# Editing a minibinder against TrmK

The target is tRNA (adenine(22)-N(1))-methyltransferase TrmK from Peptostreptococcaceae.

Target sequence, possibly a single domain: LLEANKEVAHSVEKLILQPMQAQEELRRYLLNNGYEILNECLEKEDFRLYEIIEARYTGKNTTVDDEINYEVSQKLIENKDELLEEFIDNKIKKYNNIIEKLGDKNSEAVIFKRNLANEKIEKLKNLI

Starting binder sequence: MSLRERWRRYRRAAERGEPSLDPDEAARAAAEILADLPGEPVTVFVERDPDDGGPPAAAIVVR

Structure prediction before any mutation:
């Protein structure tokens, strides 16, 4: 059943997707499973930002230019989406909150998490 | 028409029930495949005629 459904799904013209969460995982799935991301945009509703993804099956796996592009789509950057700065600022705020909750603890796991969050913040700042 | 404008049109059409309530089998299949992702809902519109001003061919929430 799933295999027959996959063949039909691969024949559709385009999908326009609004993931509610796990947007990075969705992008990884699409690119690893033969989909091309054709475009993206941001939409704002009730003070929340939503990511809209246009994708098409091509049968070819691809990847992103930088791992940060799984979190902040290259299409949003290329389009200079009017909500892009707010979107990135919200992500930076989330990583800063993670660093704050880690506090001054110094276990190997905490050090790793803090360094990763700081690296993400620096990459995000360079996008705007 | 921009992606944002098409999304807004499709969302309004879906809220009014304007696409067929029998989603295209292809859209359902795509949604079932995407449901293998970890437990997060995704709204999916199937688009076949982006320039016709009409509703999407199908609309699905994948859970």

All structures and outcomes here are computed predictions, with no experiment to confirm them.

## Tyr10Arg and Ala26Val

Problem: The starting binder is the first template. How does it fare with Tyr10Arg in its first helix and Ala26Val in its second?

Solution: Predicted affinity decreases sharply. In the template, Tyr10 rests on target Ile16 and Ala26 on target Val12; the mutant cannot be placed reliably. Added charge or bulk may disturb these nonpolar contacts, but either edit could be responsible.

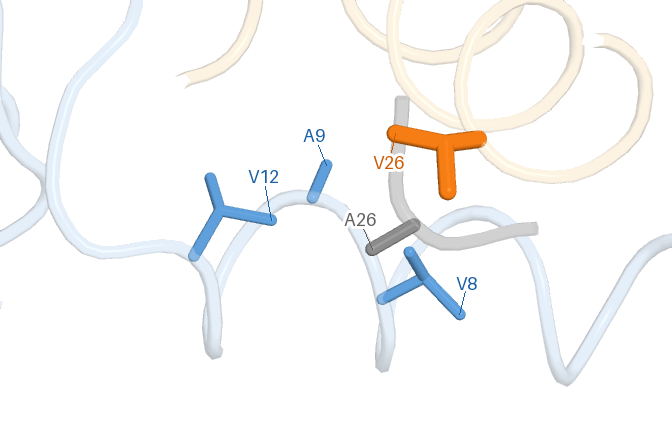
Ala26Val is shown with the old side chain in gray, the new one in orange, and target Val8, Ala9 and Val12 in blue. Only one of the repeated predictions is pictured each time, with dashes for its possible hydrogen bonds; the text goes by what most predictions agree on, which may be fewer bonds.

## Leu3Val

Problem: What does Leu3Val do near the start of the binder's first helix?

Solution: It greatly decreases predicted affinity. Leu3 nestles among target Ile16, Asn39, Glu40, Cys41, Ile52 and Glu54, whereas valine yields no dependable complex. The shorter side chain probably cannot fill this site.

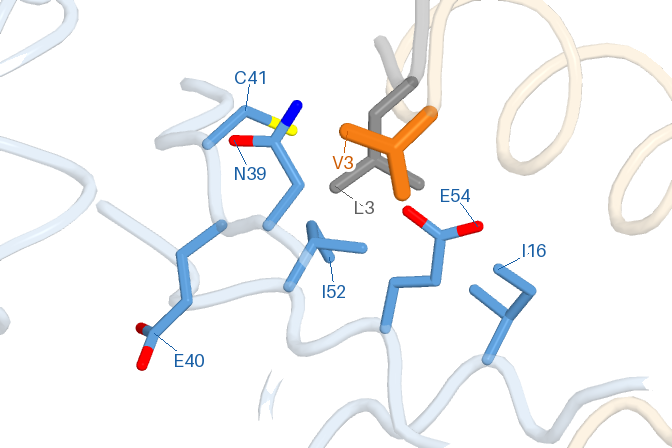
Leu3Val is shown with target Ile16, Cys41 and Ile52.

## Arg4Met

Problem: One residue along, how does Arg4Met fare?

Solution: Predicted affinity decreases. Arg4 forms salt bridges with target Glu43 and Asp81 and a hydrogen bond to the backbone of target Leu42. Methionine only grazes target Cys41 and Leu42, so the lost polar contacts likely explain the cost.

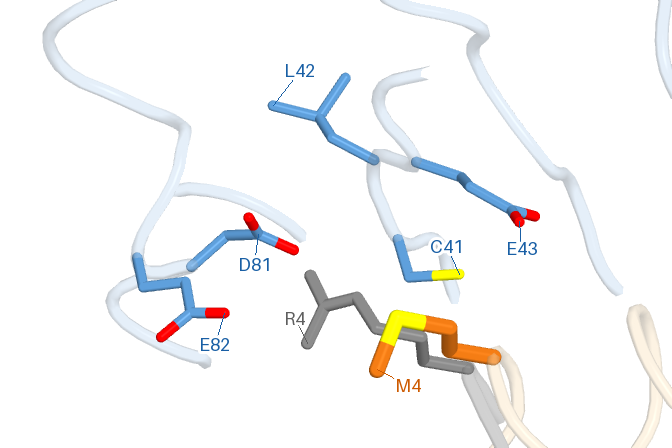
Arg4Met appears with target Cys41, Leu42, Glu43 and Asp81.

## Leu3Phe and Arg6Gln

Problem: What follows when the first helix takes both Leu3Phe and Arg6Gln?

Solution: A large decrease in predicted affinity follows, with no trustworthy placement. Phenylalanine may crowd the site around target Ile16 and Ile52, while glutamine cannot keep Arg6's salt bridge to target Glu54. This mutant does not separate the two effects.

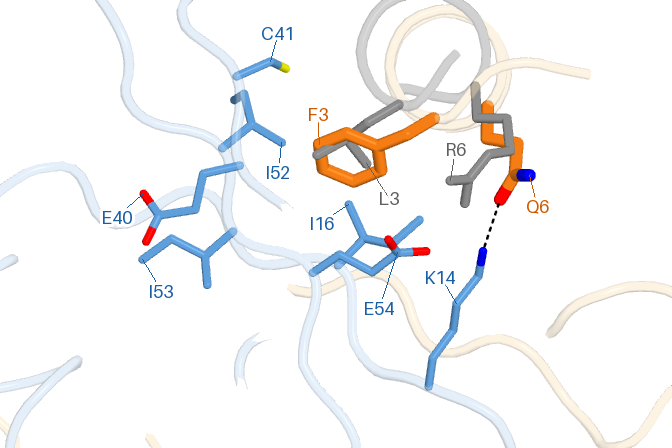
Leu3Phe and Arg6Gln are shown with target Lys14, Ile16, Ile52 and Glu54.

## Arg6Ala

Problem: How does the template respond to Arg6Ala in the first helix?

Solution: Predicted affinity decreases steeply, and the bound arrangement becomes uncertain. Arg6 lies near the like charge of target Lys14 but pairs with target Glu54. Alanine removes both interactions, suggesting that the attraction matters more.

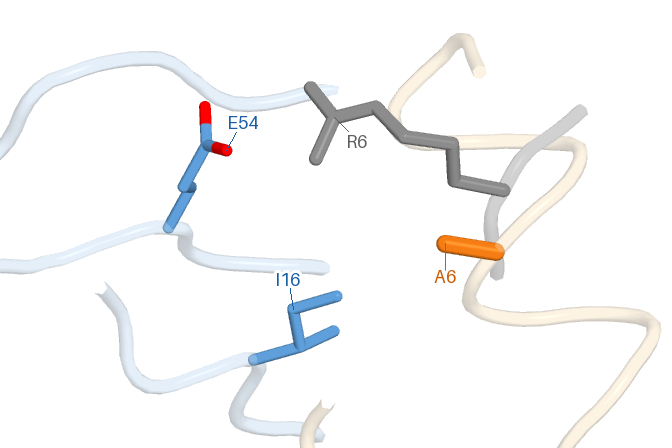
Arg6Ala appears with target Ile16 and Glu54.

## Trp7Phe

Problem: What does Trp7Phe, a smaller aromatic in the first helix, change?

Solution: Predicted affinity increases, and this mutant becomes the template. Phenylalanine keeps tryptophan's contacts with target Gln18 and Ile52 and adds target Ile16. Binder Phe45 and Glu47 also gain packing against target Ile16 and Lys14, respectively. The smaller ring may let the binder's helix and strand settle together onto the target.

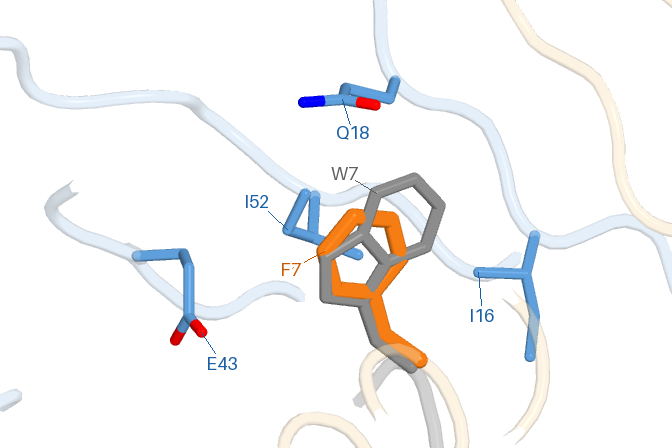
Trp7Phe is shown with target Ile16, Gln18, Glu43 and Ile52.

## Ile33Val

Problem: What is the effect of Ile33Val in the binder's second helix?

Solution: Predicted affinity is essentially unchanged, and the template stays. Both residues make a backbone hydrogen bond to target Tyr29, which plausibly tolerates a shorter side chain. Valine also touches target Lys6, without evident benefit.

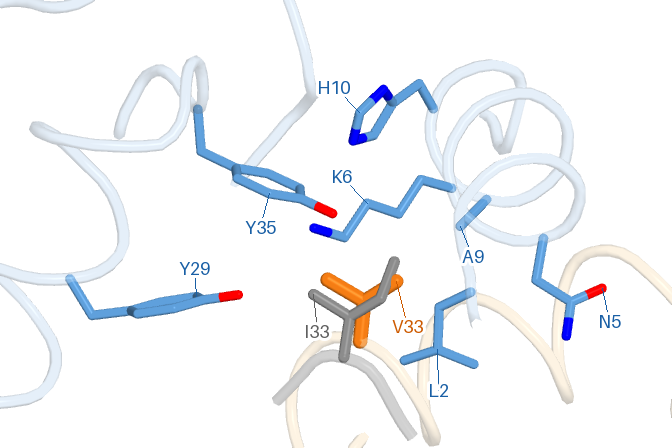
Ile33Val appears with target Lys6, Tyr29 and Tyr35.

## Phe45Met and Glu47Asp

Problem: How do Phe45Met and Glu47Asp fare in the binder's first strand?

Solution: Predicted affinity decreases greatly, and no reliable complex emerges. In the template, Phe45 and Glu47 pair through their backbones with target Ile16 and Lys14 and lie against those residues; Glu47 also forms a salt bridge with that lysine. Losing the ring, shortening the acid, or both may loosen this pairing.

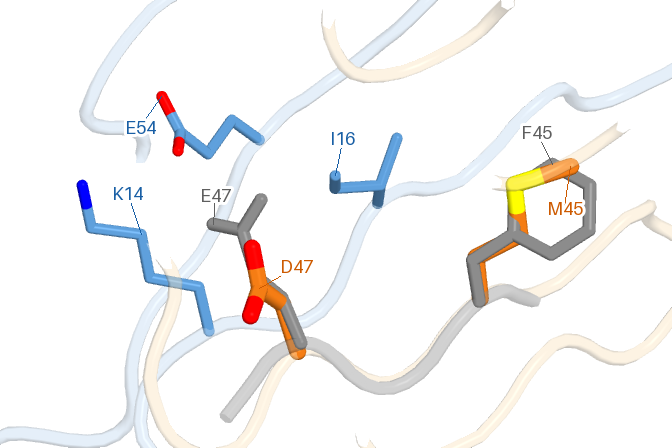
Phe45Met and Glu47Asp are shown with target Lys14, Ile16 and Glu54.

## Arg6Gln

Problem: What does the first-helix edit Arg6Gln do alone?

Solution: It sharply decreases predicted affinity and leaves the binder's placement uncertain. Glutamine is polar but, like alanine, cannot form a salt bridge with target Glu54. Both results point to a need for arginine's charge or reach.

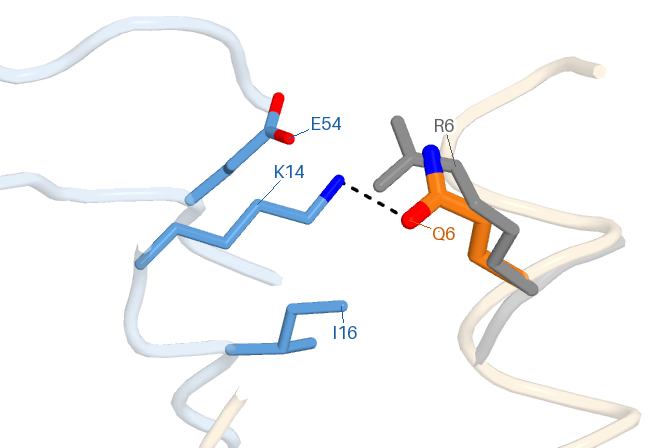
Arg6Gln appears with target Lys14, Ile16 and Glu54.

## Pro38Glu and Glu40Pro

Problem: What happens with Pro38Glu and Glu40Pro in the loop before the binder's first strand?

Solution: Predicted affinity decreases. Pro38 touches target Glu25, while Glu38 finds no lasting partner, perhaps through charge repulsion. Position 40 still contacts target Gln21 and Ala22, but binder Glu47 loses its salt bridge to target Lys14. Neither edit can be singled out.

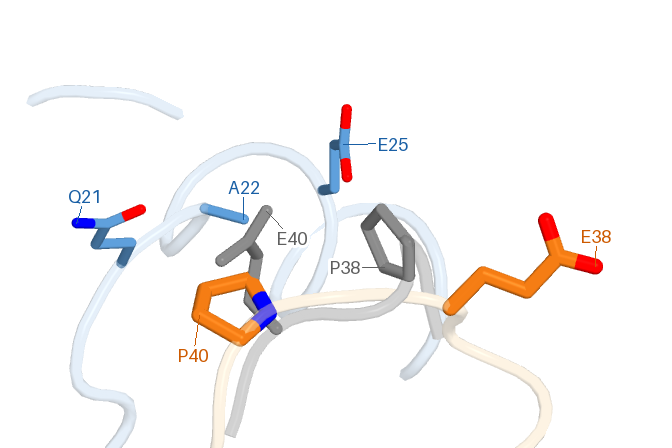
Pro38Glu and Glu40Pro are shown with target Gln21, Ala22 and Glu25.

## Phe7Tyr and Thr43Leu

Problem: How does Phe7Tyr in the first helix combine with Thr43Leu in the first strand?

Solution: Predicted affinity holds about level, so neither edit is kept. Tyrosine retains the ring's contacts, reaches target Glu43 and hydrogen-bonds to target Gln18. Leucine keeps threonine's backbone bond to that glutamine and adds packing against it. These extra contacts bring no clear net gain.

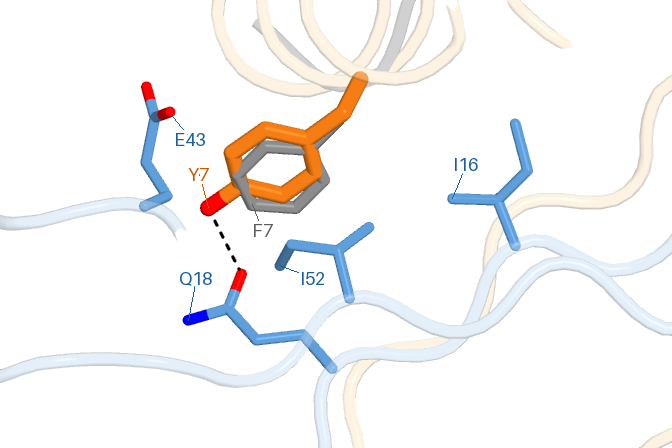
Phe7Tyr appears with target Ile16, Gln18, Glu43 and Ile52.

## Pro19Leu

Problem: What comes of Pro19Leu, in the loop between the binder's helices?

Solution: Predicted affinity increases, making this the new template. Neither proline nor leucine holds a contact with the target. Elsewhere, binder Glu32 gains a salt bridge to target Lys6 and binder Asp36 a hydrogen bond to target Tyr29, while binder Arg4 loses its bridge to target Glu43 and some strand packing disappears. These mixed shifts do not clearly explain the gain.

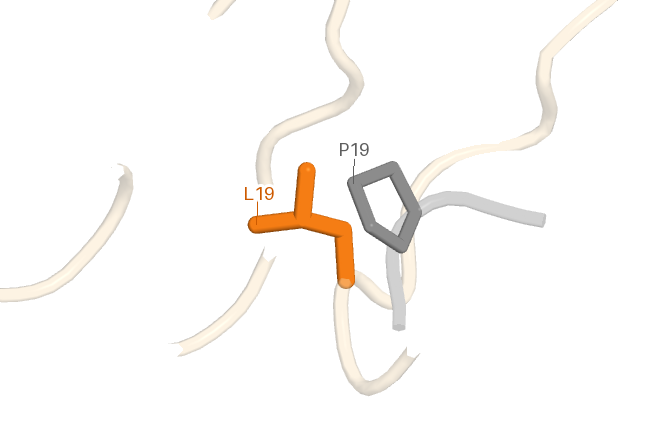
Pro19Leu is shown with no target residue near enough to draw.

## Ala30Ile and Glu40Pro

Problem: What results from Ala30Ile in the second helix with Glu40Pro in the following loop?

Solution: The result is a large decrease in predicted affinity. Position 30 has no lasting target contact with either side chain. Proline trades Glu40's hydrogen bond and packing with target Gln21 for contact with target Ala22, and the new bonds to target Lys6 and Tyr29 vanish. Either edit may contribute.

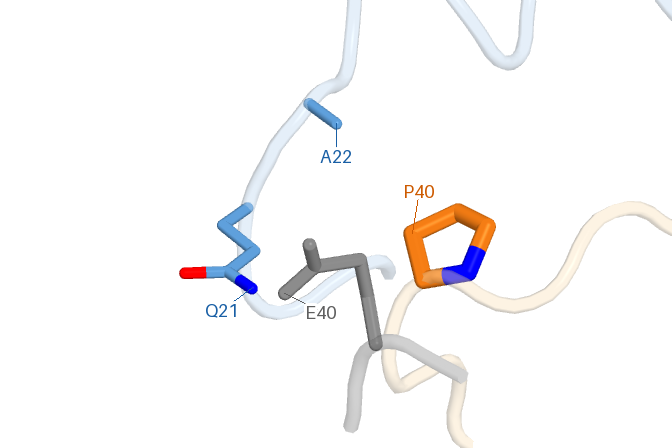
Glu40Pro appears with target Gln21 and Ala22.

## Arg12Glu and Gly39Ile

Problem: How do Arg12Glu in the first helix and Gly39Ile in the loop before the strand fare?

Solution: Predicted affinity increases, and both edits join the template. Where glycine has no stable partner, Ile39 lies against target Ala22, Glu25 and Leu26. Position 12 stays out of steady contact, though binder Arg4 regains its bridge to target Glu43. The new nonpolar packing is a plausible cause, but neither edit is tested alone.

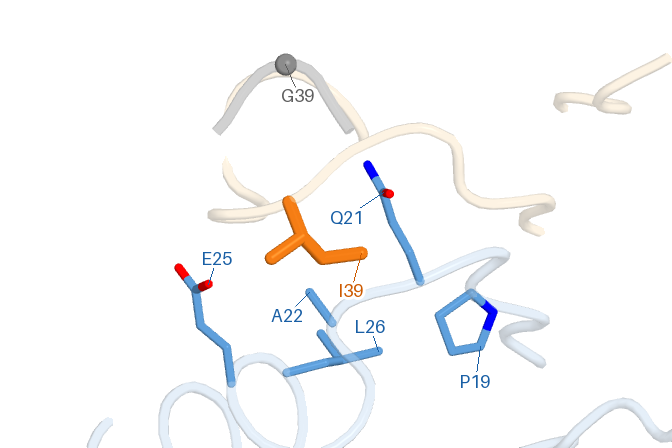
Gly39Ile is shown with target Ala22, Glu25 and Leu26, with the old binder overlaid on the new pose.

## Glu40Pro

Problem: What does the loop edit Glu40Pro do by itself?

Solution: Predicted affinity decreases sharply. Glu40 makes a backbone hydrogen bond to target Gln21, which proline merely brushes, and binder Val62 loses contact with target Met20. Proline's rigid ring and missing amide hydrogen may be unsuited to this position, consistent with both earlier mutants that carry it.

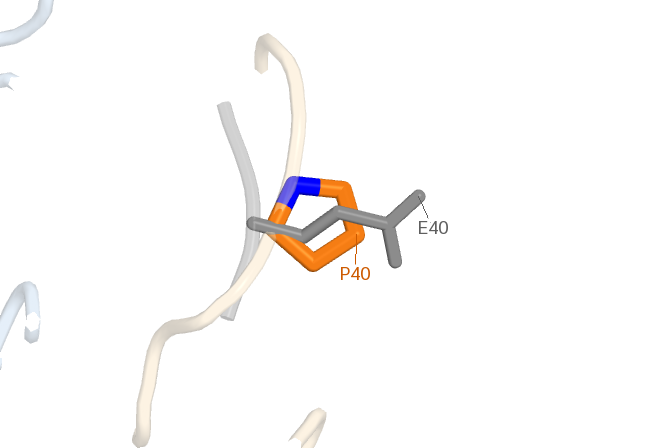
Glu40Pro appears with no target residue close enough to draw.

## Phe7Tyr

Problem: How does Phe7Tyr alone fare in this template's first helix?

Solution: It greatly decreases predicted affinity. Tyrosine gains a hydrogen bond to target Gln18 and contact with target Glu43 but gives up target Ile16. The hydroxyl may pull the ring off this nonpolar partner. The earlier, neutral tyrosine mutant keeps that contact, with Thr43Leu and a different template, so context seems to matter.

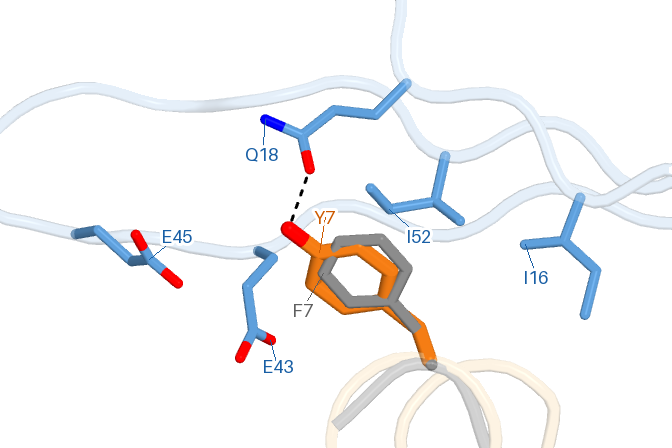
Phe7Tyr is shown with target Ile16, Gln18, Glu43 and Ile52.

## Ile33Val and Glu40Pro

Problem: What happens when Ile33Val in the second helix accompanies Glu40Pro in the loop?

Solution: Predicted affinity decreases steeply. Ile33 now rests on target Leu15, whereas valine only skims target Tyr35. Pro40 touches target Gln21 without the backbone hydrogen bond. Glu40Pro alone is costly enough to account for this, leaving valine's share unknown.

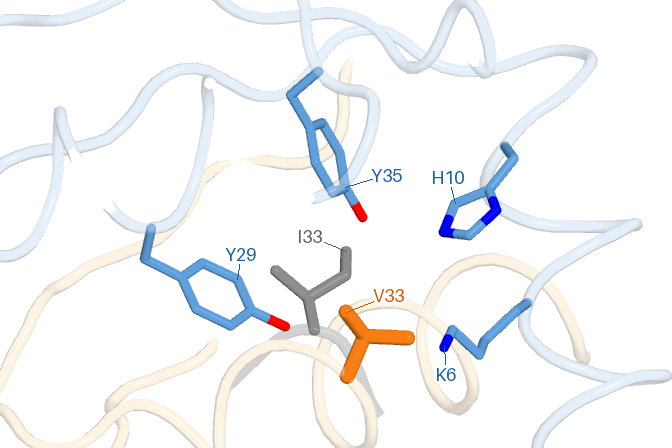
Ile33Val appears with target Lys6, His10, Tyr29 and Tyr35, with the old binder overlaid on the new pose.

## Ile33Val and Pro38Gly

Problem: What if Ile33Val is paired with the loop edit Pro38Gly?

Solution: There is a large decrease in predicted affinity. Position 33 moves from target Leu15 to target Tyr29, while position 38 leaves that tyrosine and only grazes target Gln21 and Ala22. Glycine may slacken the loop, but valine, neutral on an earlier template, could matter here too.

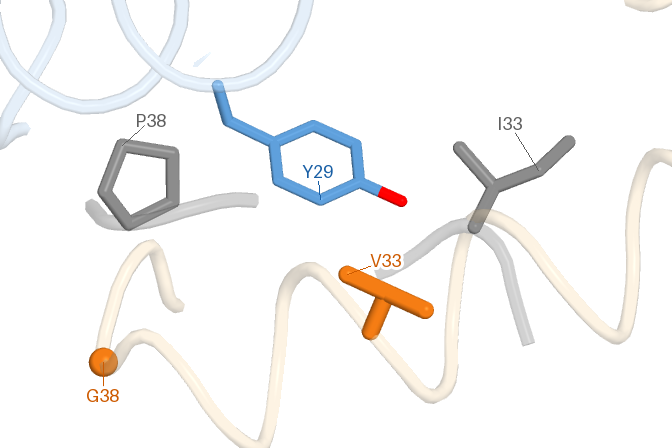
Ile33Val and Pro38Gly are shown with target Tyr29, with the old binder overlaid on the new pose.

## Pro41Lys

Problem: What is the effect of Pro41Lys, just before the binder's first strand?

Solution: Predicted affinity decreases greatly. Lysine keeps proline's backbone bond and packing with target Met20 but loses target Gln21. Binder Ile33 also leaves target Leu15, and binder Asp36 and Pro38 lose their contacts with target Tyr29. Proline may hold the loop in a shape that supports these interactions.

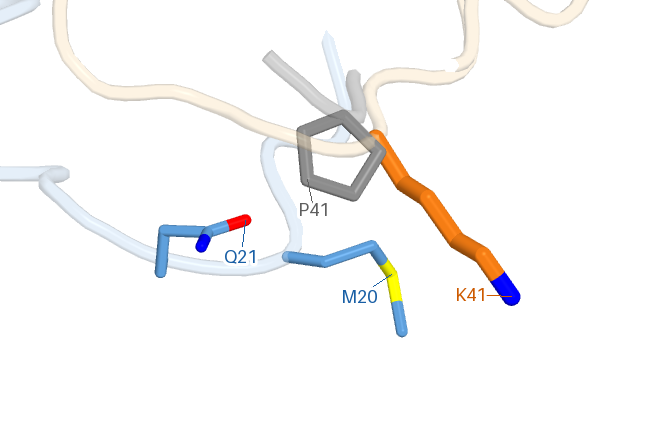
Pro41Lys appears with target Met20 and Gln21.

## Trp7Phe, Arg12Glu, Pro19Leu and Gly39Ile together

The best design carries these four edits. Its interface is confidently modelled, and its predicted affinity is far above that of the starting binder.

Final binder sequence: MSLRERFRRYREAAERGELSLDPDEAARAAAEILADLPIEPVTVFVERDPDDGGPPAAAIVVR

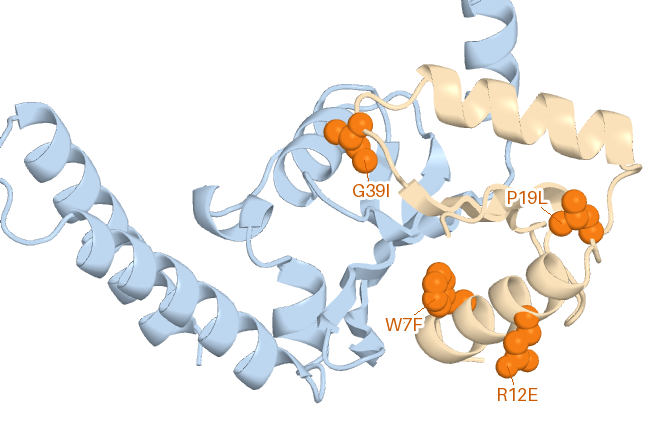
The whole final complex shows the target in pale blue, the binder in pale orange and the changed side chains as orange spheres.

## What this target wants from a binder

In the binder's first helix, the predictions favor leucine at position 3 and phenylalanine at 7, both against target Ile16 and Ile52. They also favor arginines facing the target's acids: Arg4 with Glu43 and Asp81, and Arg6 with Glu54. Binder Arg8 and Arg11 add salt bridges whose importance is untested.

Binder Pro41, Thr43, Phe45 and Glu47 pair through their backbones with target Met20, Gln18, Ile16 and Lys14. The favored loop leading into this stretch keeps Pro38, Glu40 and Pro41 and places a nonpolar Ile39 against the target's helix. Binder Glu12 and Leu19 are retained without a clear contact role.

The predictions argue against shrinking binder Leu3, removing the charge at 4 or 6, placing proline at 40 or lysine at 41, and adding a hydroxyl to Phe7 in the final design. The edits tried at 10, 26, 30, 38, 45 and 47, and a ring at 3, also call for caution, though that evidence comes only from paired edits.